Q: How does a small helical binder grip a surface where exposed strands and hydrophobic side chains lie beside charged loops? That is the problem posed by this site on a DNA methyltransferase from Alphaproteobacteria.

The target sequence is: MGPFDLIYADPPWKFASNSAAKPGRNPRRHYACMSDAEICALPVRDWAAKDALLLMWTTAPMLARSMAVPPAWGFKYVSQVVWIKDRIGTGYWARNRHELLLICKRGRLPLPKPCPFPDSVISGQQREHSRKPDEIVRRIEAAWPCQRKLELFARTTRRGWESWGNEVDKFSAAGASE

The starting minibinder is: GVEEALEELDAEMQKFALKVAALMLQLADLVTEGGEGAKAAQKKLNEVAKVNAKVTKEFMKKEDELYEKLQ

Co-folded model of the target and the binder:
């Protein structure tokens, strides 16, 4: 698998609230959460090119715990983007969350012309731009059009990306043991 | 040497990024609380994000210059 120049990851973190209760509070999103140790143990280091970018989602309560993941995968954290969710049309408690996209690198970034970062702050001014993955993915594709891309913990496939994750399929479990 | 300069630059980049992340999280909390200072916090968050983007770009440029010297 690989080597990939860019890895985009949204790890299924275990939270205290869902580790003791039931996973999958949202029926449509029935997937196993992983412990920090399980995430760190993934052989992402072997999938990444010598010079590679890692874009990894985390949340404010998870930030301290998630900072162990980039070095376990052979990456150095160098910057971040904040996603501030649109308040319109969301439930009360959901609107009180923001998310961080950690920008991490390994080796030298071989990107002479693309912008290496999306905008540093992304907010849903209106609902048409509120969906986190679609807007960020479009910006990644515009900034790094030619790089070989992997989406970790993917729920669906994307054109121009390779995918790894429970919901994408059976390939991930058998092939990732290395 | 050049390798030592790269290590120092990487340490500076990481130190800056951690300080910015802490500040951005603090401001984002104020924005999401929606209280009295939420608009001011949003404005400052946008300013911090612009500074972060500019400074990160400058670090990457210095890094590229140092890598050229290893050639």
């Amino acid at each position: 698998m690989g080597p990939f120049d860019l890895i985009y990851a949204d790890p299924p973190w275990k939270f205290a609230s869902n580790s003791a209760a039931k996973p999958g509070r949202n029926p449509r999103r029935h997937y196993a959460c992983m412990s920090d140790a399980e995430i760190c143990a993934l052989p992402v280091r072997d999938w990444a090119a010598k010079d590679a970018l890692l874009l990894m989602w985390t949340t404010a309560p998870m930030l301290a715990r998630s900072m162990a993941v980039p070095p376990a995968w052979g990456f150095k954290y160098v910057s971040q983007v904040v996603w501030i969710k649109d308040r319109i049309g969301t439930g009360y408690w959901a609107r009180n969350r923001h998310e961080l996209l950690l920008i991490c690198k390994r080796g030298r970034l071989p990107l002479p012309k693309p912008c290496p970062f999306p905008d540093s702050v992304i907010s849903g001014q209106q609902r048409e731009h509120s969906r986190k993955p679609d807007e960020i993915v479009r910006r990644i594709e515009a900034a790094w059009p030619c790089q070989r891309k992997l989406e970790l913990f993917a729920r669906t496939t994307r054109r121009g990306w390779e995918s790894w994750g429970n919901e994408v399929d059976k390939f991930s479990a058998a092939g990732a043991s290395e | 040497g050049v390798e030592e300069a790269l290590e120092e630059l990487d340490a500076e980049m990481q130190k800056f990024a951690l300080k910015v992340a802490a500040l951005m999280l603090q401001l984002a909390d104020l924005v999401t609380e929606g209280g009295e200072g939420a608009k001011a916090a949003q404005k400052k968050l946008n300013e911090v994000a612009k500074v972060n983007a500019k400074v990160t770009k400058e670090f990457m440029k210095k890094e590229d210059e140092l890598y050229e010297k290893l050639q």

A: It has to cover the greasy patches while giving buried polar groups a partner. Here it uses two helices, and every swap is made in the binder's parent sequence, the best design so far. All the structures, like every gain, loss or tie, are computed estimates rather than measurements.

Q: What does the first round, Q14F+A17K, do?

A: In helix 1, Gln14 grazes target Tyr77, while Ala17 rests on target Tyr77 and Val78, with a backbone hydrogen bond to the tyrosine. The pair ranks worse and yields no reliable binding arrangement. Lysine may be too long for the alanine's space, though the swaps are not separated.

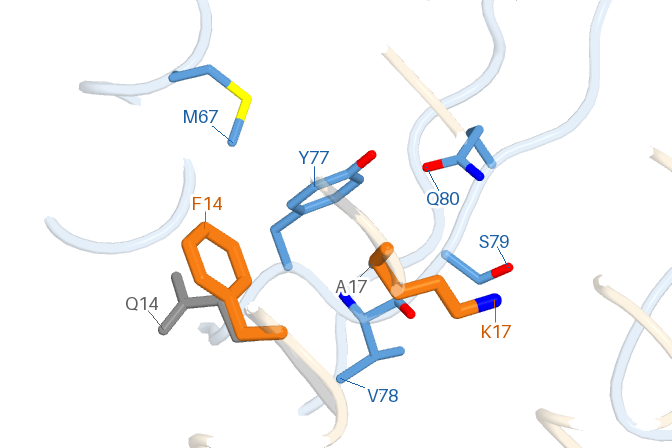
Q14F+A17K overlaid on the parent's pose near target Tyr77 and Val78, with old side chains gray, new ones orange and target residues blue. Each close-up shows one of several predicted models, with close polar atoms joined by dashes; only those that persist from model to model count as bonds in the text.

Q: And D29E+A49F?

A: Asp29 in helix 1 just reaches target His98, and Ala49 in helix 2 lies against target Ser120 and Val121. The result is a predicted loss. The binder cannot be placed with confidence, perhaps because phenylalanine crowds that stretch of the target.

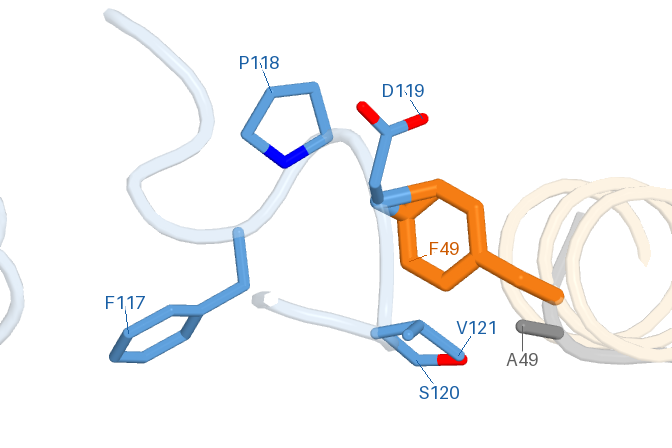
A49F beside target Asp119, Ser120 and Val121.

Q: How does T32V+E68D fare?

A: Thr32 in helix 1 touches target Asn96, and Glu68 in helix 2 forms a salt bridge with target Arg108. This ranks better and becomes the parent sequence. Val32 sits against target His98, Asp68 keeps the bridge, and binder Tyr67 gains contact with target Gly107. Nonpolar valine may suit the histidine ring, but either swap could be responsible.

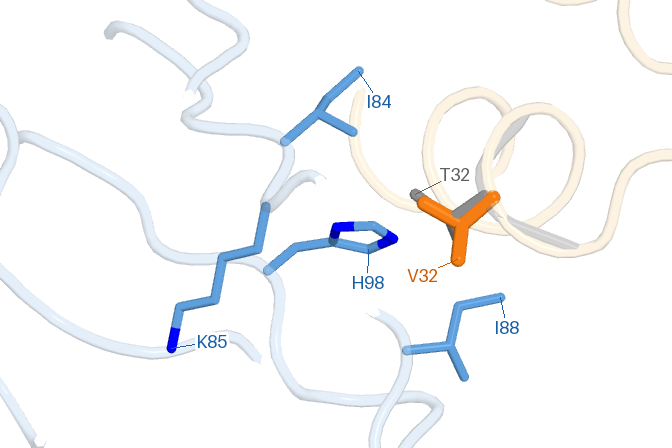
T32V near target Ile84 and His98, with the old binder overlaid on the new pose.

Q: What about V32I+M60S?

A: Val32 leans on target His98, and Met60 in helix 2 covers target Lys105 and Leu111. The predicted loss is large, with no dependable pose. Serine probably gives up methionine's nonpolar reach, and isoleucine may add crowding.

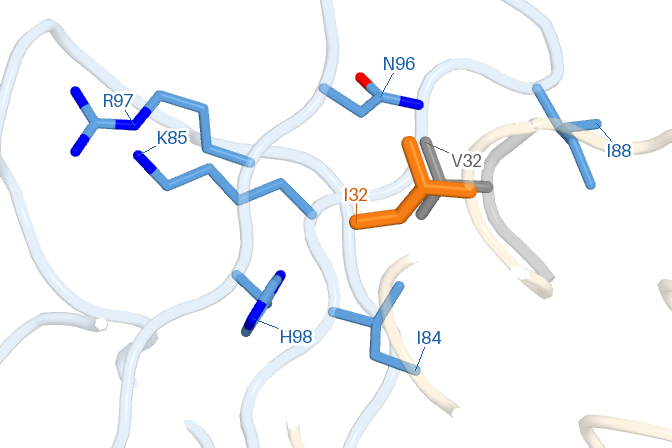
V32I near target Asn96, Arg97 and His98.

Q: And M60Q by itself?

A: Replacing that same methionine, against target Lys105 and Leu111, is expected to reduce affinity. Gln60 still touches Leu111 and hydrogen-bonds to target Lys105 and the Leu109 backbone, while binder Tyr67 loses target Gly107. The new bonds probably fail to repay the cost of stripping water from an amide.

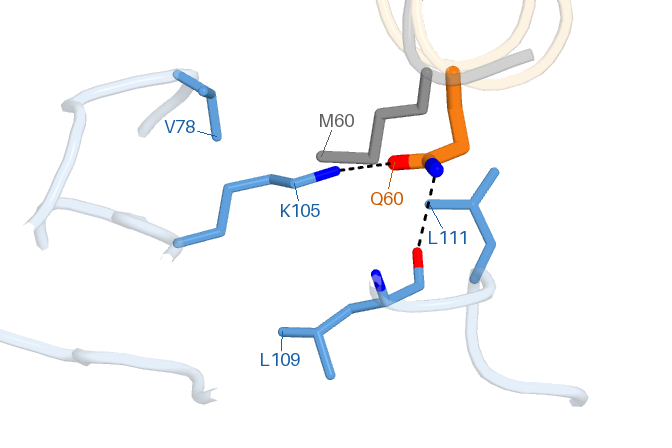
M60Q among target Lys105, Leu109 and Leu111.

Q: What happens with A53V+Y67M?

A: In helix 2, Ala53 skims target Pro118, and Tyr67 lies over target Gly107 and Arg108. The variant ranks worse. Val53 meets the proline more fully, but Met67 keeps only the arginine. Losing a flat ring over that loop may outweigh the added packing, or valine itself may fit poorly.

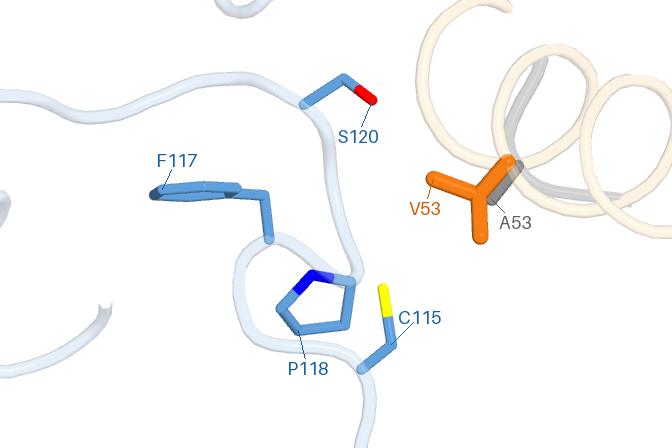
A53V beside target Phe117 and Pro118.

Q: Where does L25I+A28W land?

A: In helix 1, Leu25 nestles among target Ala60, His98 and Leu100, and Ala28 meets target Ile84 and His98. The pair ranks far worse, and no trustworthy complex emerges. Tryptophan's bulk is the likelier cause, although isoleucine's branching could contribute.

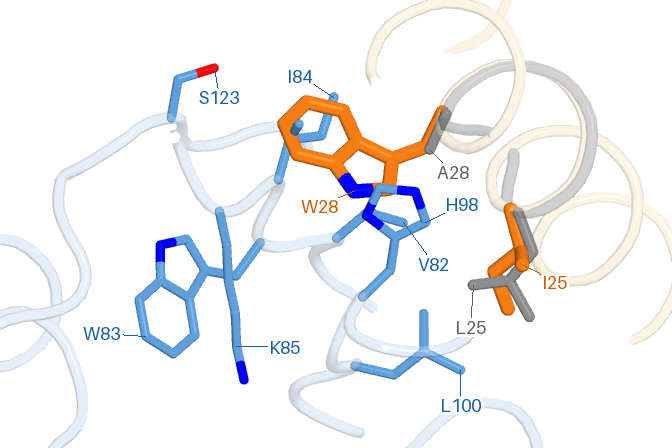
L25I+A28W overlaid on the parent's pose near target Ile84, His98 and Leu100.

Q: What comes of Q14F+L18I?

A: Gln14 brushes target Lys76 and Tyr77, while Leu18, a helical turn along, contacts target Met67 and Tyr77. This is a predicted loss. Phe14 settles against the tyrosine and Ile18 keeps both partners, so the contacts do not explain it.

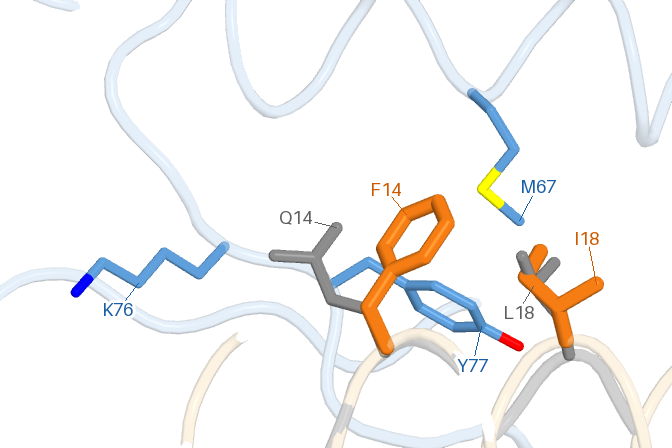
Q14F+L18I beside target Met67, Lys76 and Tyr77.

Q: And A17V+D68E?

A: Ala17 sits on target Tyr77 and Val78, and Asp68 pairs with target Arg108. Affinity is expected to fall sharply, and the binder's placement becomes uncertain. Since Glu68 makes that salt bridge in the starting design, suspicion falls on valine, whose branched side chain may not fit against the strand.

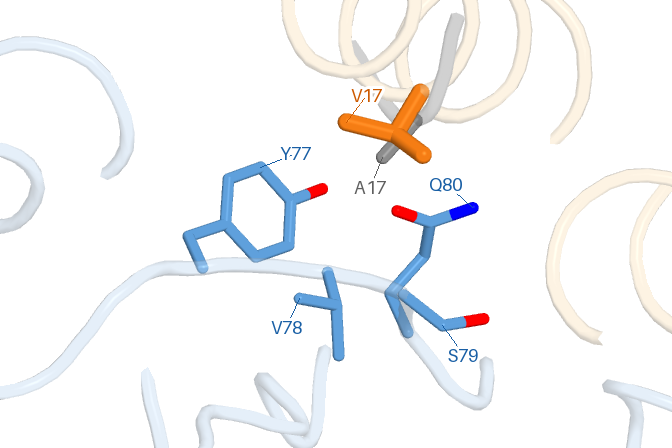
A17V facing target Tyr77, Val78, Ser79 and Gln80.

Q: What does A49G do?

A: Ala49 presses against target Asp119, Ser120 and Val121. Removing its methyl group brings a large predicted gain, and the swap joins the parent sequence. Gly49 makes a backbone hydrogen bond to target Ser120. Binder Asn52 now bonds to the target's Gln80 backbone, and binder Lys50 and Val32 reach target Asp119 and Arg97 respectively, though Ala28 loses target Ile84. Glycine usually destabilizes a helix, but here it seems to allow a closer approach that more than compensates.

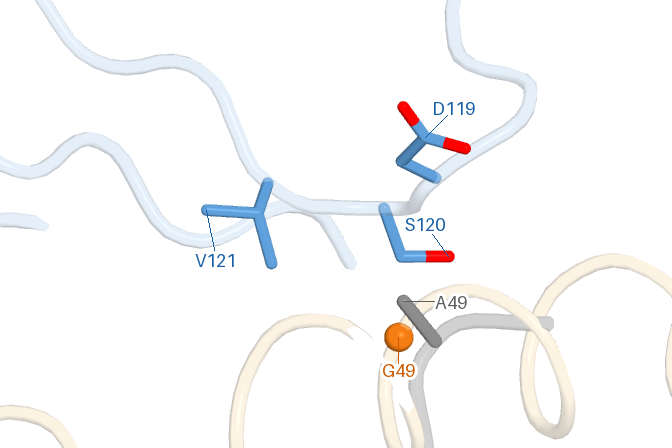
A49G against target Asp119, Ser120 and Val121.

Q: How about A17G+V20Q?

A: Ala17 has its packing and backbone bond with target Tyr77, and nearby Val20 hardly reaches target Gln80. This round ranks worse. Gly17 keeps the bond without the packing, and Gln20 stays marginal. Other contacts come and go, with binder Asn52 and Tyr67 losing bonds to the target backbone. The alanine's methyl may be useful for both packing and helix stability, though its effect is not isolated.

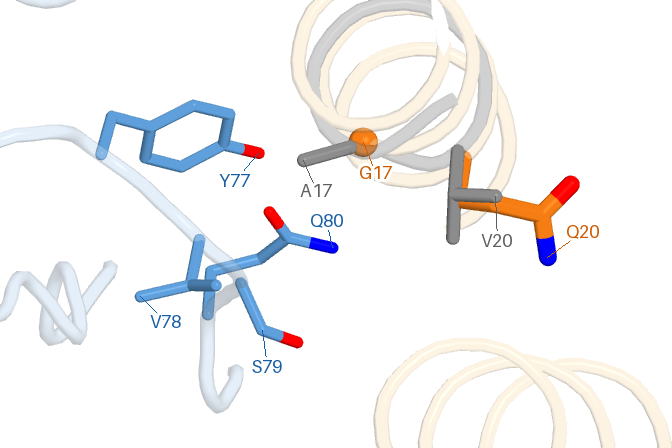
A17G+V20Q along target Tyr77 through Gln80.

Q: And Q14Y alone?

A: Gln14 has only glancing contact with target Lys76 and Tyr77. The ranking is about unchanged, so the parent sequence stays. Tyr14 lies against target Tyr77 while binder Leu18 loses target Met67, and the two effects may cancel.

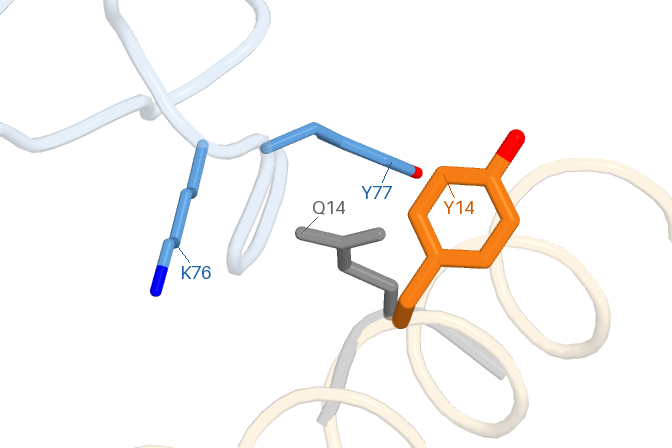
Q14Y next to target Lys76 and Tyr77.

Q: What is predicted for Q14I+A17F?

A: These replace the same lightly engaged glutamine and the alanine on target Tyr77. The variant ranks far worse, with no credible docked structure. Lysine, valine and phenylalanine at binder position 17 all accompany that loss of pose, which suggests a size limit, although each comes with a second swap.

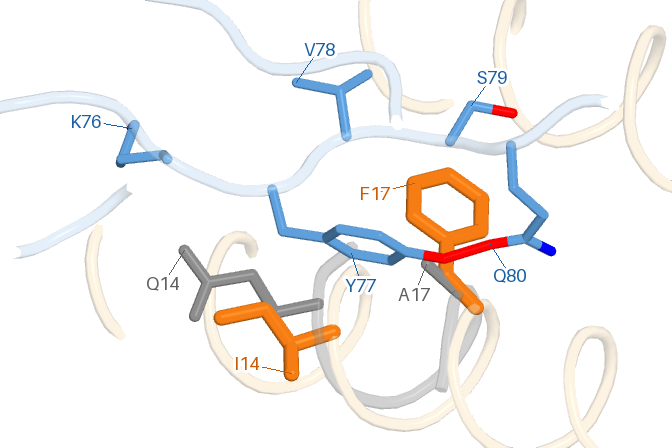
Q14I+A17F near target Lys76, Tyr77 and Val78.

Q: How does D10Y+M13Q compare?

A: In helix 1, Asp10 forms a salt bridge with target Lys76, and Met13 rests on target Val78. Together the swaps are expected to enhance affinity, and both are kept. Tyr10 spreads over target Lys76, Val78 and Lys105, hydrogen-bonding to the last. Gln13 still touches Val78 and also bonds to its backbone. Binder Leu45 and Phe59 pick up target Val82 and Val78 respectively. Broader packing and new hydrogen bonds plausibly outweigh the lost bridge, but the credit belongs to the pair.

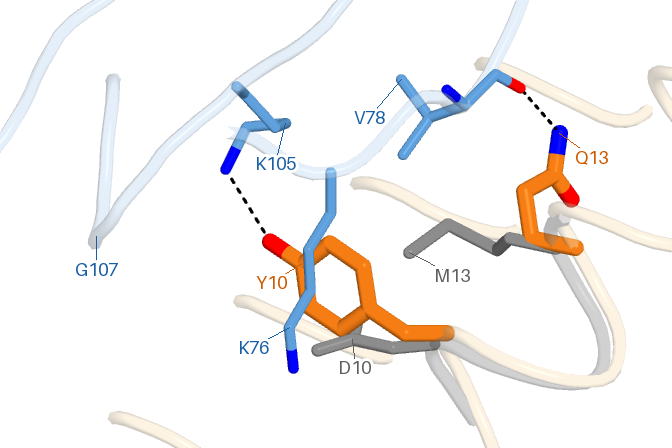
D10Y+M13Q around target Lys76, Val78 and Lys105.

Q: What about L25T?

A: Leu25 contacts target Ala60, His98 and Leu100. The prediction is roughly a tie, and leucine stays. Thr25 keeps all three partners while helix 2 trades some contacts for others, suggesting that this spot tolerates a smaller, partly polar side chain.

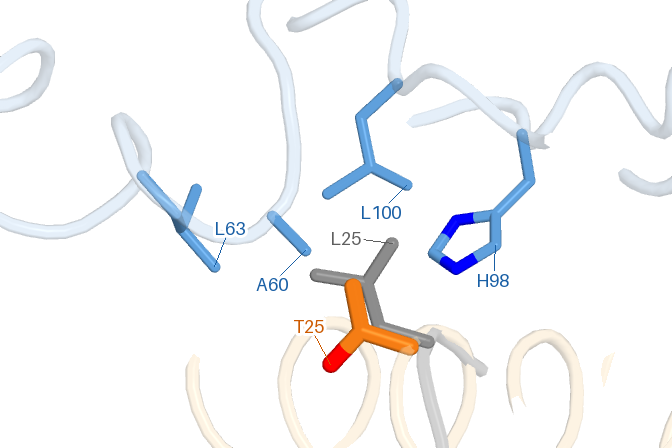
L25T among target Ala60, His98 and Leu100.

Q: Which design ranks best overall?

A: The one carrying D10Y+M13Q+T32V+A49G+E68D, which ranks far better than the start and has a confidently predicted interface.

Its sequence is: GVEEALEELYAEQQKFALKVAALMLQLADLVVEGGEGAKAAQKKLNEVGKVNAKVTKEFMKKEDELYDKLQ

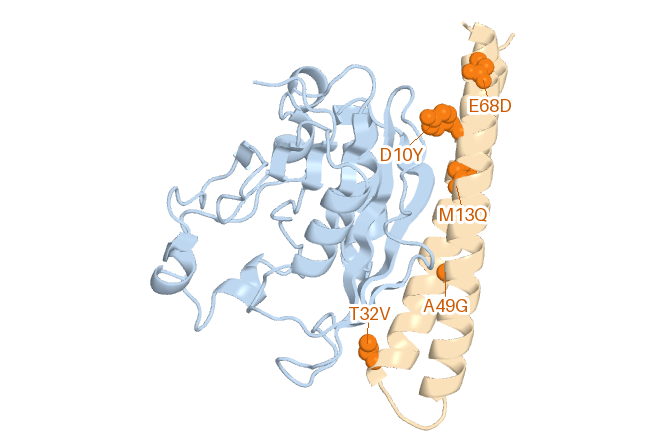
The whole final complex, with the target pale blue, the binder pale orange and side chains that differ from the start as orange spheres.

Q: So what does this target want from a binder?

A: The predictions favor small residues where the helices come closest to it. Glycine at binder position 49, against target Ser120, is the clearest case. Alanine seems suited to positions 17 and 28, though that evidence comes from paired swaps.

Around these, they favor nonpolar cover: binder Met60 on target Lys105 and Leu111 and, less certainly, Leu18 on target Tyr77, Val32 on target His98 and Tyr67 over target Gly107 and Arg108. Polar groups in the best model have specific partners, with binder Tyr10 bonding to target Lys105, Gln13 and Asn52 to the target's strand backbone, and the acidic Glu7, Glu63, Asp64 and Asp68 facing target Lys76, Lys105 and Arg108.

Binder positions 14 and 25 show some latitude, accepting tyrosine and threonine respectively without a predicted gain. The predictions argue against bulk at 17, 28 or 49, against assuming that glycine helps at every close contact, and against trading Met60 for a polar side chain, even one that adds hydrogen bonds.